# Side-chain changes in a minibinder against a Hymenobacter STAS/SEC14 protein

The target is a STAS/SEC14 domain-containing protein from Hymenobacter, possibly a single domain of it. Its site is largely helical, with a hydrophobic patch bordered by polar and charged residues. All structures and binding outcomes here are computational predictions and have not been tested experimentally.

Target sequence: MELQLLHETPNLAVFFDPANQWLFVDWRGDLTLALVQDNCVAVAQYLMDARYARILNSNVGVTSMAPNVPAWLAREFLPYLRLVDVQQVAWVHSPNLRVKCYTDTVLHGSDAPSVHVFDDLESAVTWLRTTYRLPVFSVGAMAA

Starting binder sequence: MPDLADPSFLQAAALLRRIFTSDLETPRFTPDDYALIREAFRNPKARRALREFLREFAEFRRRR

A model of the two together, with the target as the first chain:
Amino acid sequence: MELQLLHETPNLAVFFDPANQWLFVDWRGDLTLALVQDNCVAVAQYLMDARYARILNSNVGVTSMAPNVPAWLAREFLPYLRLVDVQQVAWVHSPNLRVKCYTDTVLHGSDAPSVHVFDDLESAVTWLRTTYRLPVFSVGAMAA
Amino acid sequence: MPDLADPSFLQAAALLRRIFTSDLETPRFTPDDYALIREAFRNPKARRALREFLREFAEFRRRR
Repeated sequence: MELQLLHETPNLAVFFDPANQWLFVDWRGDLTLALVQDNCVAVAQYLMDARYARILNSNVGVTSMAPNVPAWLAREFLPYLRLVDVQQVAWVHSPNLRVKCYTDTVLHGSDAPSVHVFDDLESAVTWLRTTYRLPVFSVGAMAA
Repeated sequence: MPDLADPSFLQAAALLRRIFTSDLETPRFTPDDYALIREAFRNPKARRALREFLREFAEFRRRR
């Protein structure tokens, strides 16, 4: 099944992936804090409209990032993702080493939501497909 | 703009607005602040109202 484009700006495309049932968030260009915040309001709306337990987040097209962007993400936006029941985020690095360094430093050790970092989309997709599981049967259902 | 007179909705909406306008020089949100938002998100009616608030907020930002 093909990706469904939900939202697009000069710095962001948001897709729904119906085959995998996750949100694909594809960033590009030069990211300032104001631009990221404006675009994240849109992402936040889609996360409230439907439950997405998993997000594929790509920085492959990101060419620069202001240093306060990763700080804001860690301090303010990751806690929002937990509030809307996001469980896993696969984060694909920018090929720009400075951007990669900024995001690596900030994303290290996040476990609510679980954030894992990858050098390529294929590895990120594999991780999201193999580590997420449907809710386990309740104890009562197993006993019946 | 949807207007719920519920104090917990108004407080949660104000905190959500702060998230998307934070310049990192404001004080961090406290655990109690996040608990207010979390409680509102657990209530289906309040969560729906917060979704509408974000829609209006996004439209307001686009028009400036």

The 64-residue binder meets the site with three helices and the loop following the first. Each mutant is compared with the parent sequence, the best design up to that point.

## S22H, R47G and R61K

The binder's Ser22 makes a backbone hydrogen bond to target Gln37 and touches Glu76, while Arg47 rests on target Met48 and Arg61 pairs with target Asp38. With all three replaced, a far weaker binder is expected. The model finds no reliable pose, leaving the responsible change unknown.

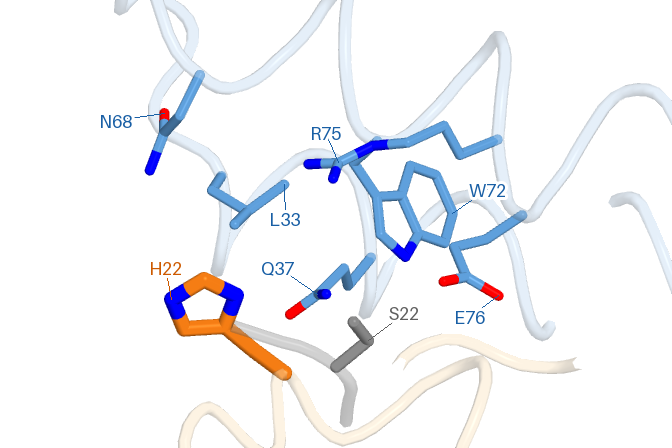
S22H near target Gln37, Trp72 and Glu76, with the old side chain gray, the new one orange and target residues blue. These views use one predicted model apiece and draw its polar contacts as dashes; the text goes by what most predictions agree on, which may be fewer bonds.

## L16Q and Y34D

Binder Leu16 lies against target Tyr80, and Tyr34 hydrogen-bonds to target Glu76 while covering Pro79 and Leu83. This mutant is expected to be a far weaker binder, with no dependable pose. Both changes remove hydrophobic surface, and the aspartate may also repel target Glu76.

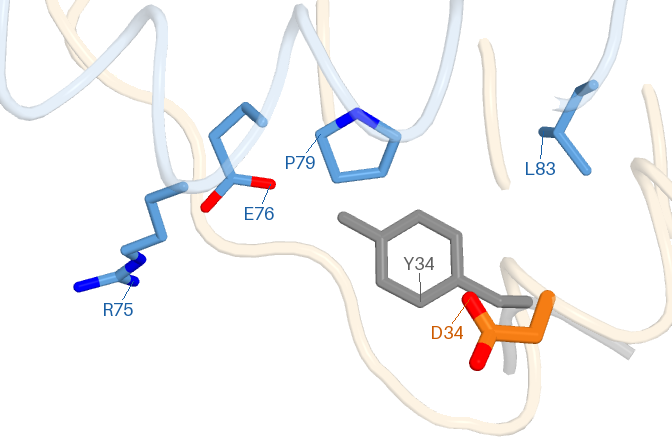
Y34D, overlaid on the parent's pose, near target Glu76, Pro79 and Leu83.

## R47D and R64A

Binder Arg47 contacts target Met48, whereas Arg64 has no lasting partner. Predicted binding weakens. Asp47 forms a salt bridge with target Arg51 but leaves Met48, and Ala64 stays unengaged. The new charge pair may not repay the lost packing, although neither change is tested alone.

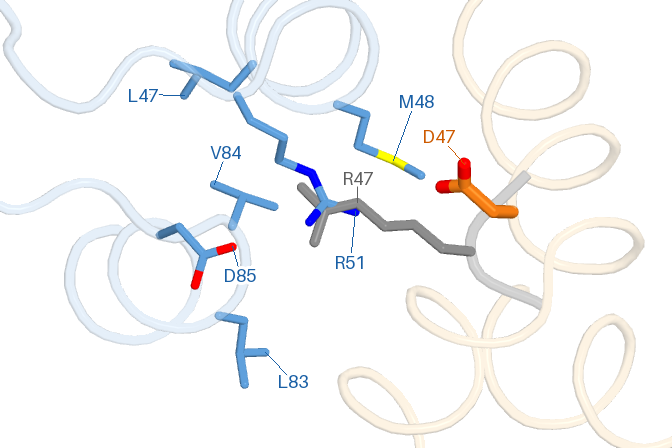
R47D near target Met48 and Arg51.

## R28A and I37L

Binder Arg28 presses against the similarly charged target Arg75, and Ile37 meets target Leu83. The mutant is expected to be a stronger binder and becomes the parent sequence. Ala28 and Leu37 keep the same partners. Relief of charge repulsion is a plausible cause, though leucine may also fit better.

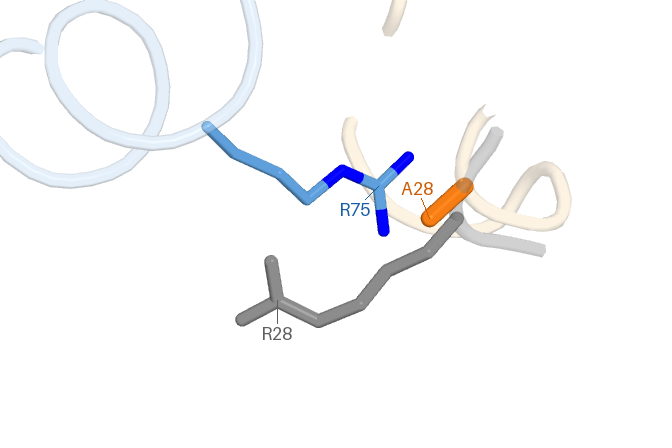
R28A beside target Arg75.

## A58G

In the binder's third helix, Ala58 grazes target Val41 and Gln45. Glycine is expected to give a stronger binder and is carried forward. It only brushes Val41, while binder Leu54 leaves target Gln45 and binder Arg47 no longer sits near target Arg51. The helix may settle differently, but the contacts offer no firm explanation.

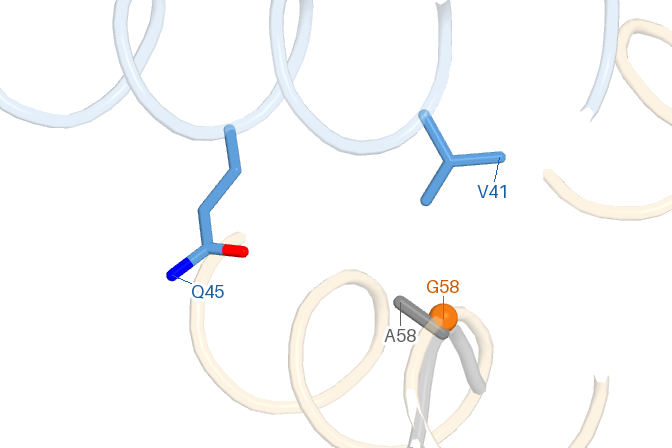
A58G near target Val41 and Gln45.

## L50V

Binder Leu50 only just reaches target Met48. A weaker binder is expected with valine, so leucine stays. Val50 actually packs more fully on Met48, but binder Arg47 loses its hydrogen bond to the backbone of target Leu47. The β-branched valine, less suited to helices, may disturb the local geometry.

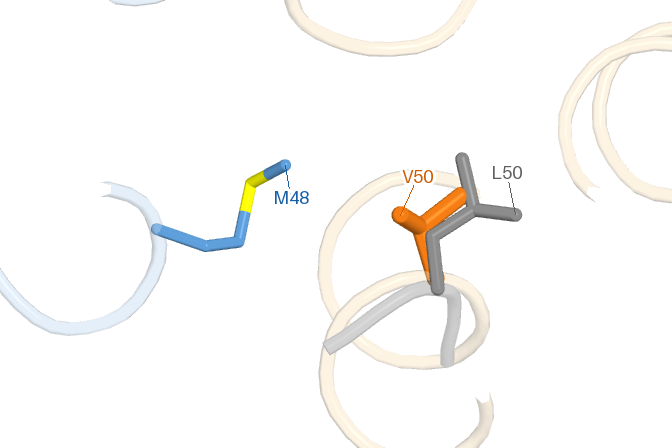
L50V beside target Met48.

## R38Y, R47M and R55M

These binder arginines lean on target Leu83, Met48 and Gln45, respectively, and Arg47 also hydrogen-bonds to the backbone of target Leu47 and Met48. Together the changes lower predicted affinity. Each replacement keeps its packing partner, but Met47 lacks those hydrogen bonds, which may account for part of the decline.

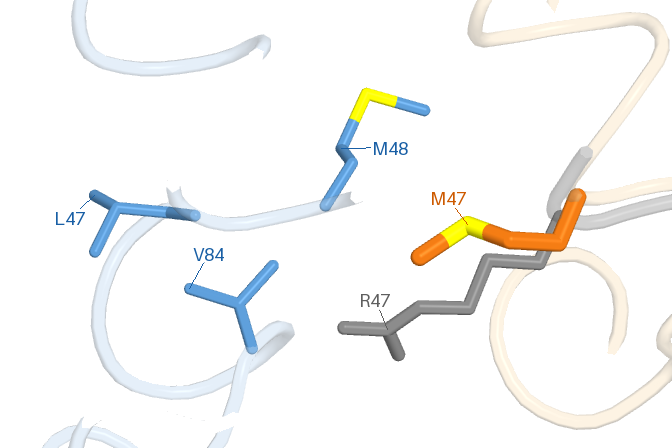
R47M near target Leu47, Met48 and Val84.

## M1S, I19M and D23T

Binder Met1 and Asp23 make no steady contact, while Ile19 touches target Glu76 and Tyr80 and forms a backbone hydrogen bond to Trp72. A stronger binder is expected, and all three changes enter the parent sequence.

Ser1 remains free, and Met19 keeps the Trp72 and Tyr80 contacts but leaves Glu76. Thr23 gains a backbone hydrogen bond to target Arg75, and binder Ser22 now bonds to target Trp72. A better-seated loop could explain the gain, though no single change can be credited.

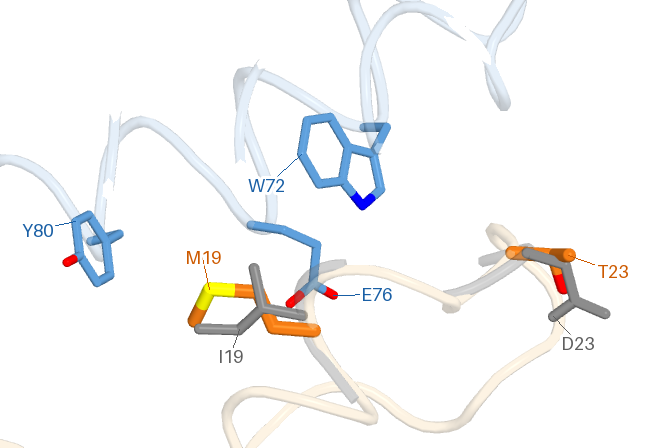
I19M and D23T, with target Trp72, Glu76 and Tyr80.

## L54F and F57P

Binder Leu54 nestles among target Val41, Ala44, Gln45 and Met48, and Phe57 covers Val41. The pair is expected to make a far weaker binder. Phe54 retains leucine's partners, but Pro57 merely skims target Asp38 and Val41. Proline probably distorts the helix as well as removing aromatic packing.

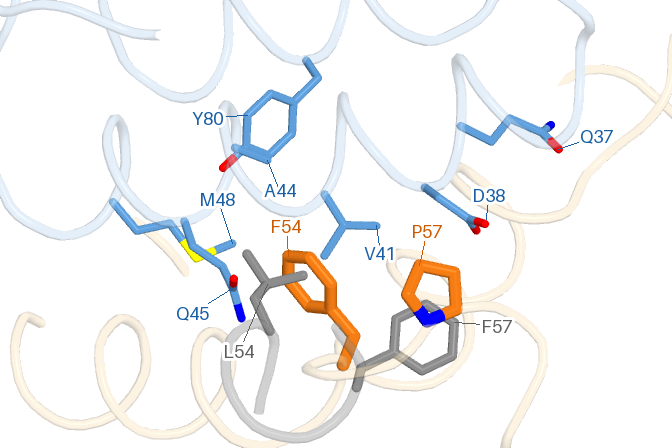
L54F and F57P near target Asp38, Val41, Ala44, Gln45 and Met48.

## T21S

Binder Thr21 makes glancing contact with target Gln37. Predicted binding is essentially unchanged, and the parent sequence stands. Serine touches Gln37 just as lightly, suggesting that threonine's methyl group contributes little.

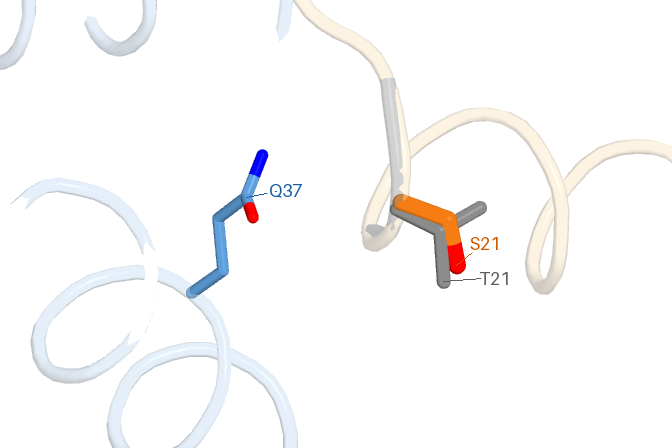
T21S beside target Gln37.

## S22A

Binder Ser22 bonds to target Trp72 and, through a backbone hydrogen bond, to Gln37. Alanine is expected to give a comparable binder and is not adopted. It keeps the Gln37 bond and trades the Trp72 bond for packing on target Glu76, so the hydroxyl appears dispensable.

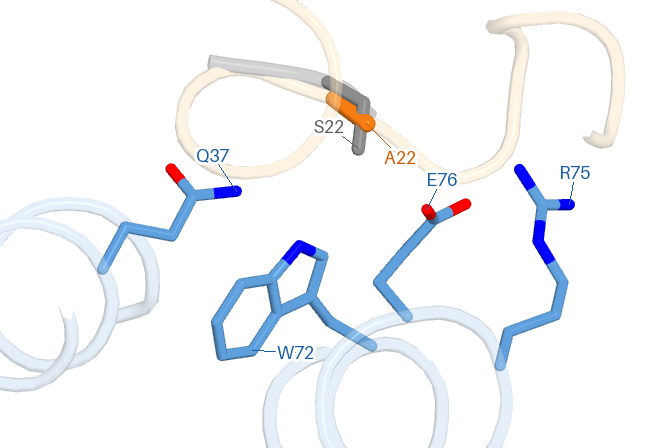
S22A among target Gln37, Trp72, Arg75 and Glu76.

## L16F, L24W and F29Y

Binder Leu16 contacts target Tyr80, Leu24 rests on target Ala71 with a backbone hydrogen bond to Arg75, and Phe29 brushes target Glu76. Predicted affinity falls sharply. Phe16 and Tyr29 keep their partners, but Trp24 retains only the backbone bond. Binder Leu50 and Leu54 also leave target Met48, so the added bulk may displace the binder.

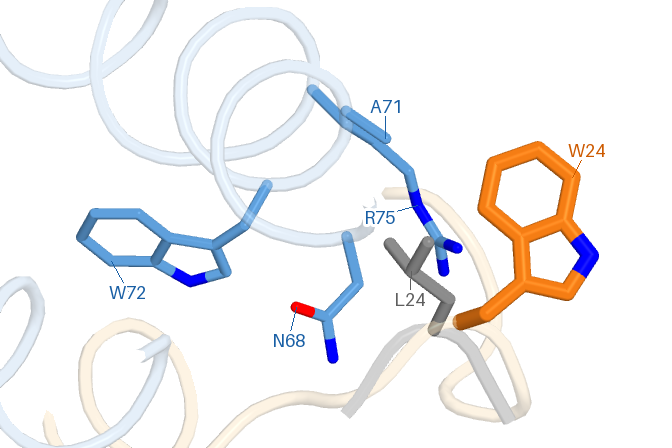
L24W near target Asn68, Ala71, Trp72 and Arg75.

## R55A

Binder Arg55 lies against target Gln45. The mutant is expected to bind about as well, and the parent sequence is retained. Alanine still reaches Gln45, implying that arginine's length and charge add little here.

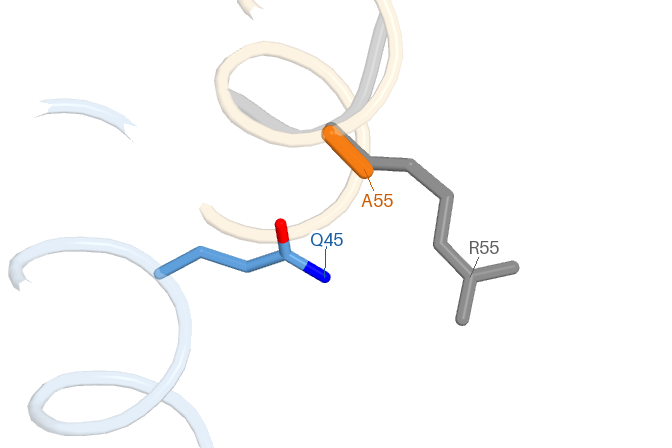
R55A beside target Gln45.

## R47V and F57V

Binder Arg47 packs against target Met48 and bonds to its backbone, close to the like-charged target Arg51, while Phe57 covers target Val41. The expectation is a far weaker binder. Val47 keeps the packing without the hydrogen bond, and Val57 loses steady contact. Both losses may matter, as may placing two β-branched residues in one helix.

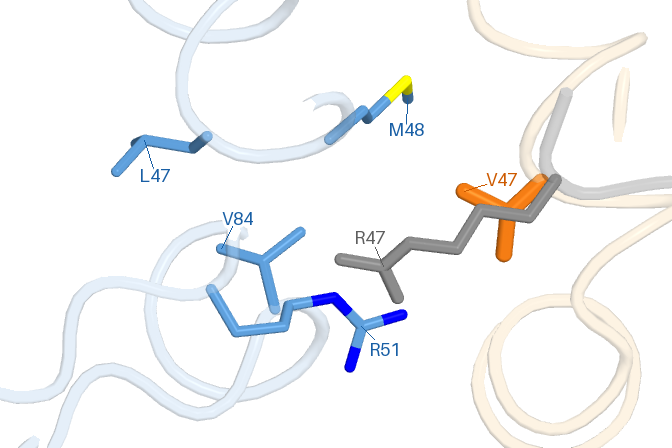
R47V near target Leu47, Met48, Arg51 and Val84.

## R38M and F57V

Binder Arg38 rests on target Leu83, and Phe57 on target Val41. This combination is expected to be a weaker binder. Met38 preserves its contact, but Val57 again falls short, and binder Ser22 and Thr23 lose hydrogen bonds to target Trp72 and Arg75. The recurring loss at position 57 points to the phenylalanine's importance without isolating it.

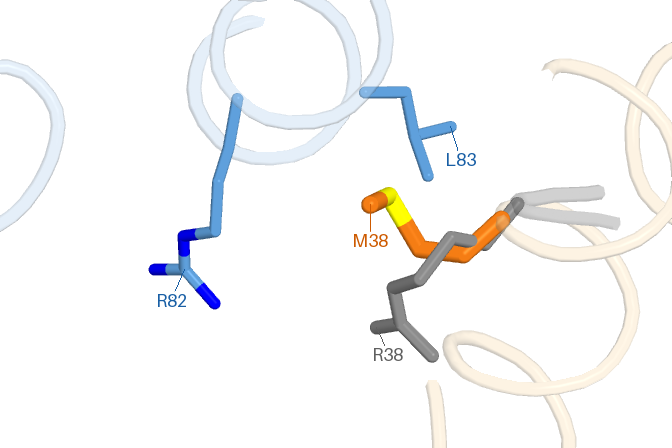
R38M near target Arg82 and Leu83.

## S22I, L24R and R47L

Binder Ser22 bonds to target Gln37 and Trp72, Leu24 engages target Ala71 and Arg75, and Arg47 holds target Met48. Replacing them is expected to yield a far weaker binder. No trustworthy pose emerges. Crowding at position 22, repulsion between Arg24 and target Arg75, and lost hydrogen bonding at position 47 are all possible causes.

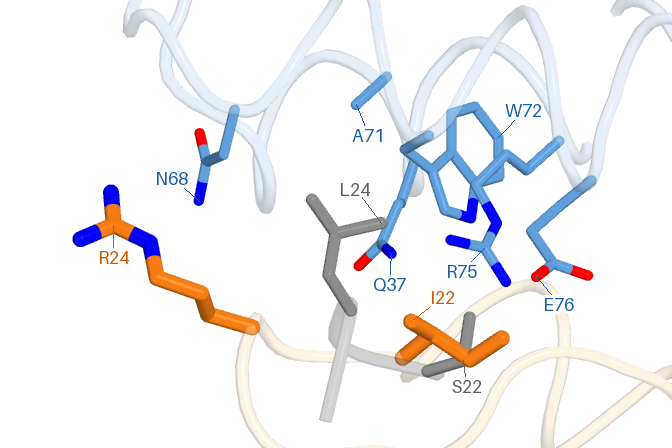
S22I and L24R near target Gln37, Ala71, Trp72 and Arg75.

## The resulting design and what the target favors

The best design carries M1S, I19M, D23T, R28A, I37L and A58G. It is expected to be a far stronger binder than the starting sequence, and its interface is modeled with confidence.

Final binder sequence: SPDLADPSFLQAAALLRRMFTSTLETPAFTPDDYALLREAFRNPKARRALREFLREFGEFRRRR

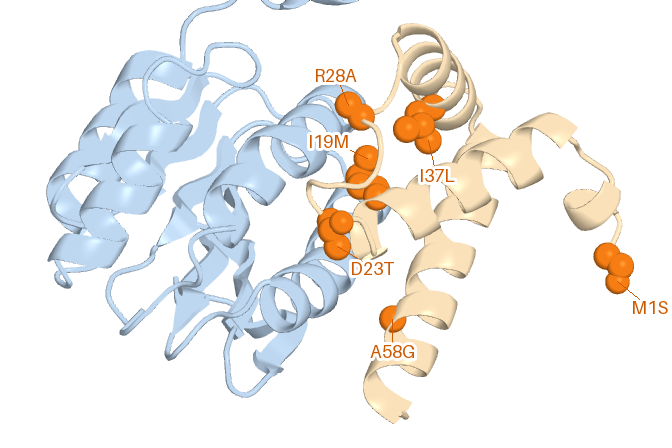
The final complex, with the target pale blue, the binder pale orange and side chains that differ from the start as orange spheres.

The predictions favor a hydrophobic center. Binder Phe20, never varied, packs among target Cys40, Val41, Ala44, Trp72 and Phe77, and the likewise unvaried Phe41 covers target Met48, Tyr80, Leu83 and Val84. Around them, Leu16 and Met19 meet target Tyr80, Tyr34 and Leu37 meet target Pro79 and Leu83, and Leu50, Leu54 and Phe57 line the target helix from Val41 to Met48.

At the rim, the models favor a binder loop that makes backbone hydrogen bonds to target Gln37 and Arg75, with small residues at positions 22 and 28 and leucine at 24. Glycine suits position 58. Binder Arg47 bonds to the target backbone, Arg51 pairs with target Asp49, and Arg61 and Arg64 pair with target Asp38. Positions 21 and 55 tolerate smaller side chains.

The predictions disfavor valine at binder position 50. Less certainly, because these changes come in groups, they argue against positive charge beside target Arg75, added bulk in the loop, polar replacements for Leu16 and Tyr34, and giving up Arg47 or Phe57.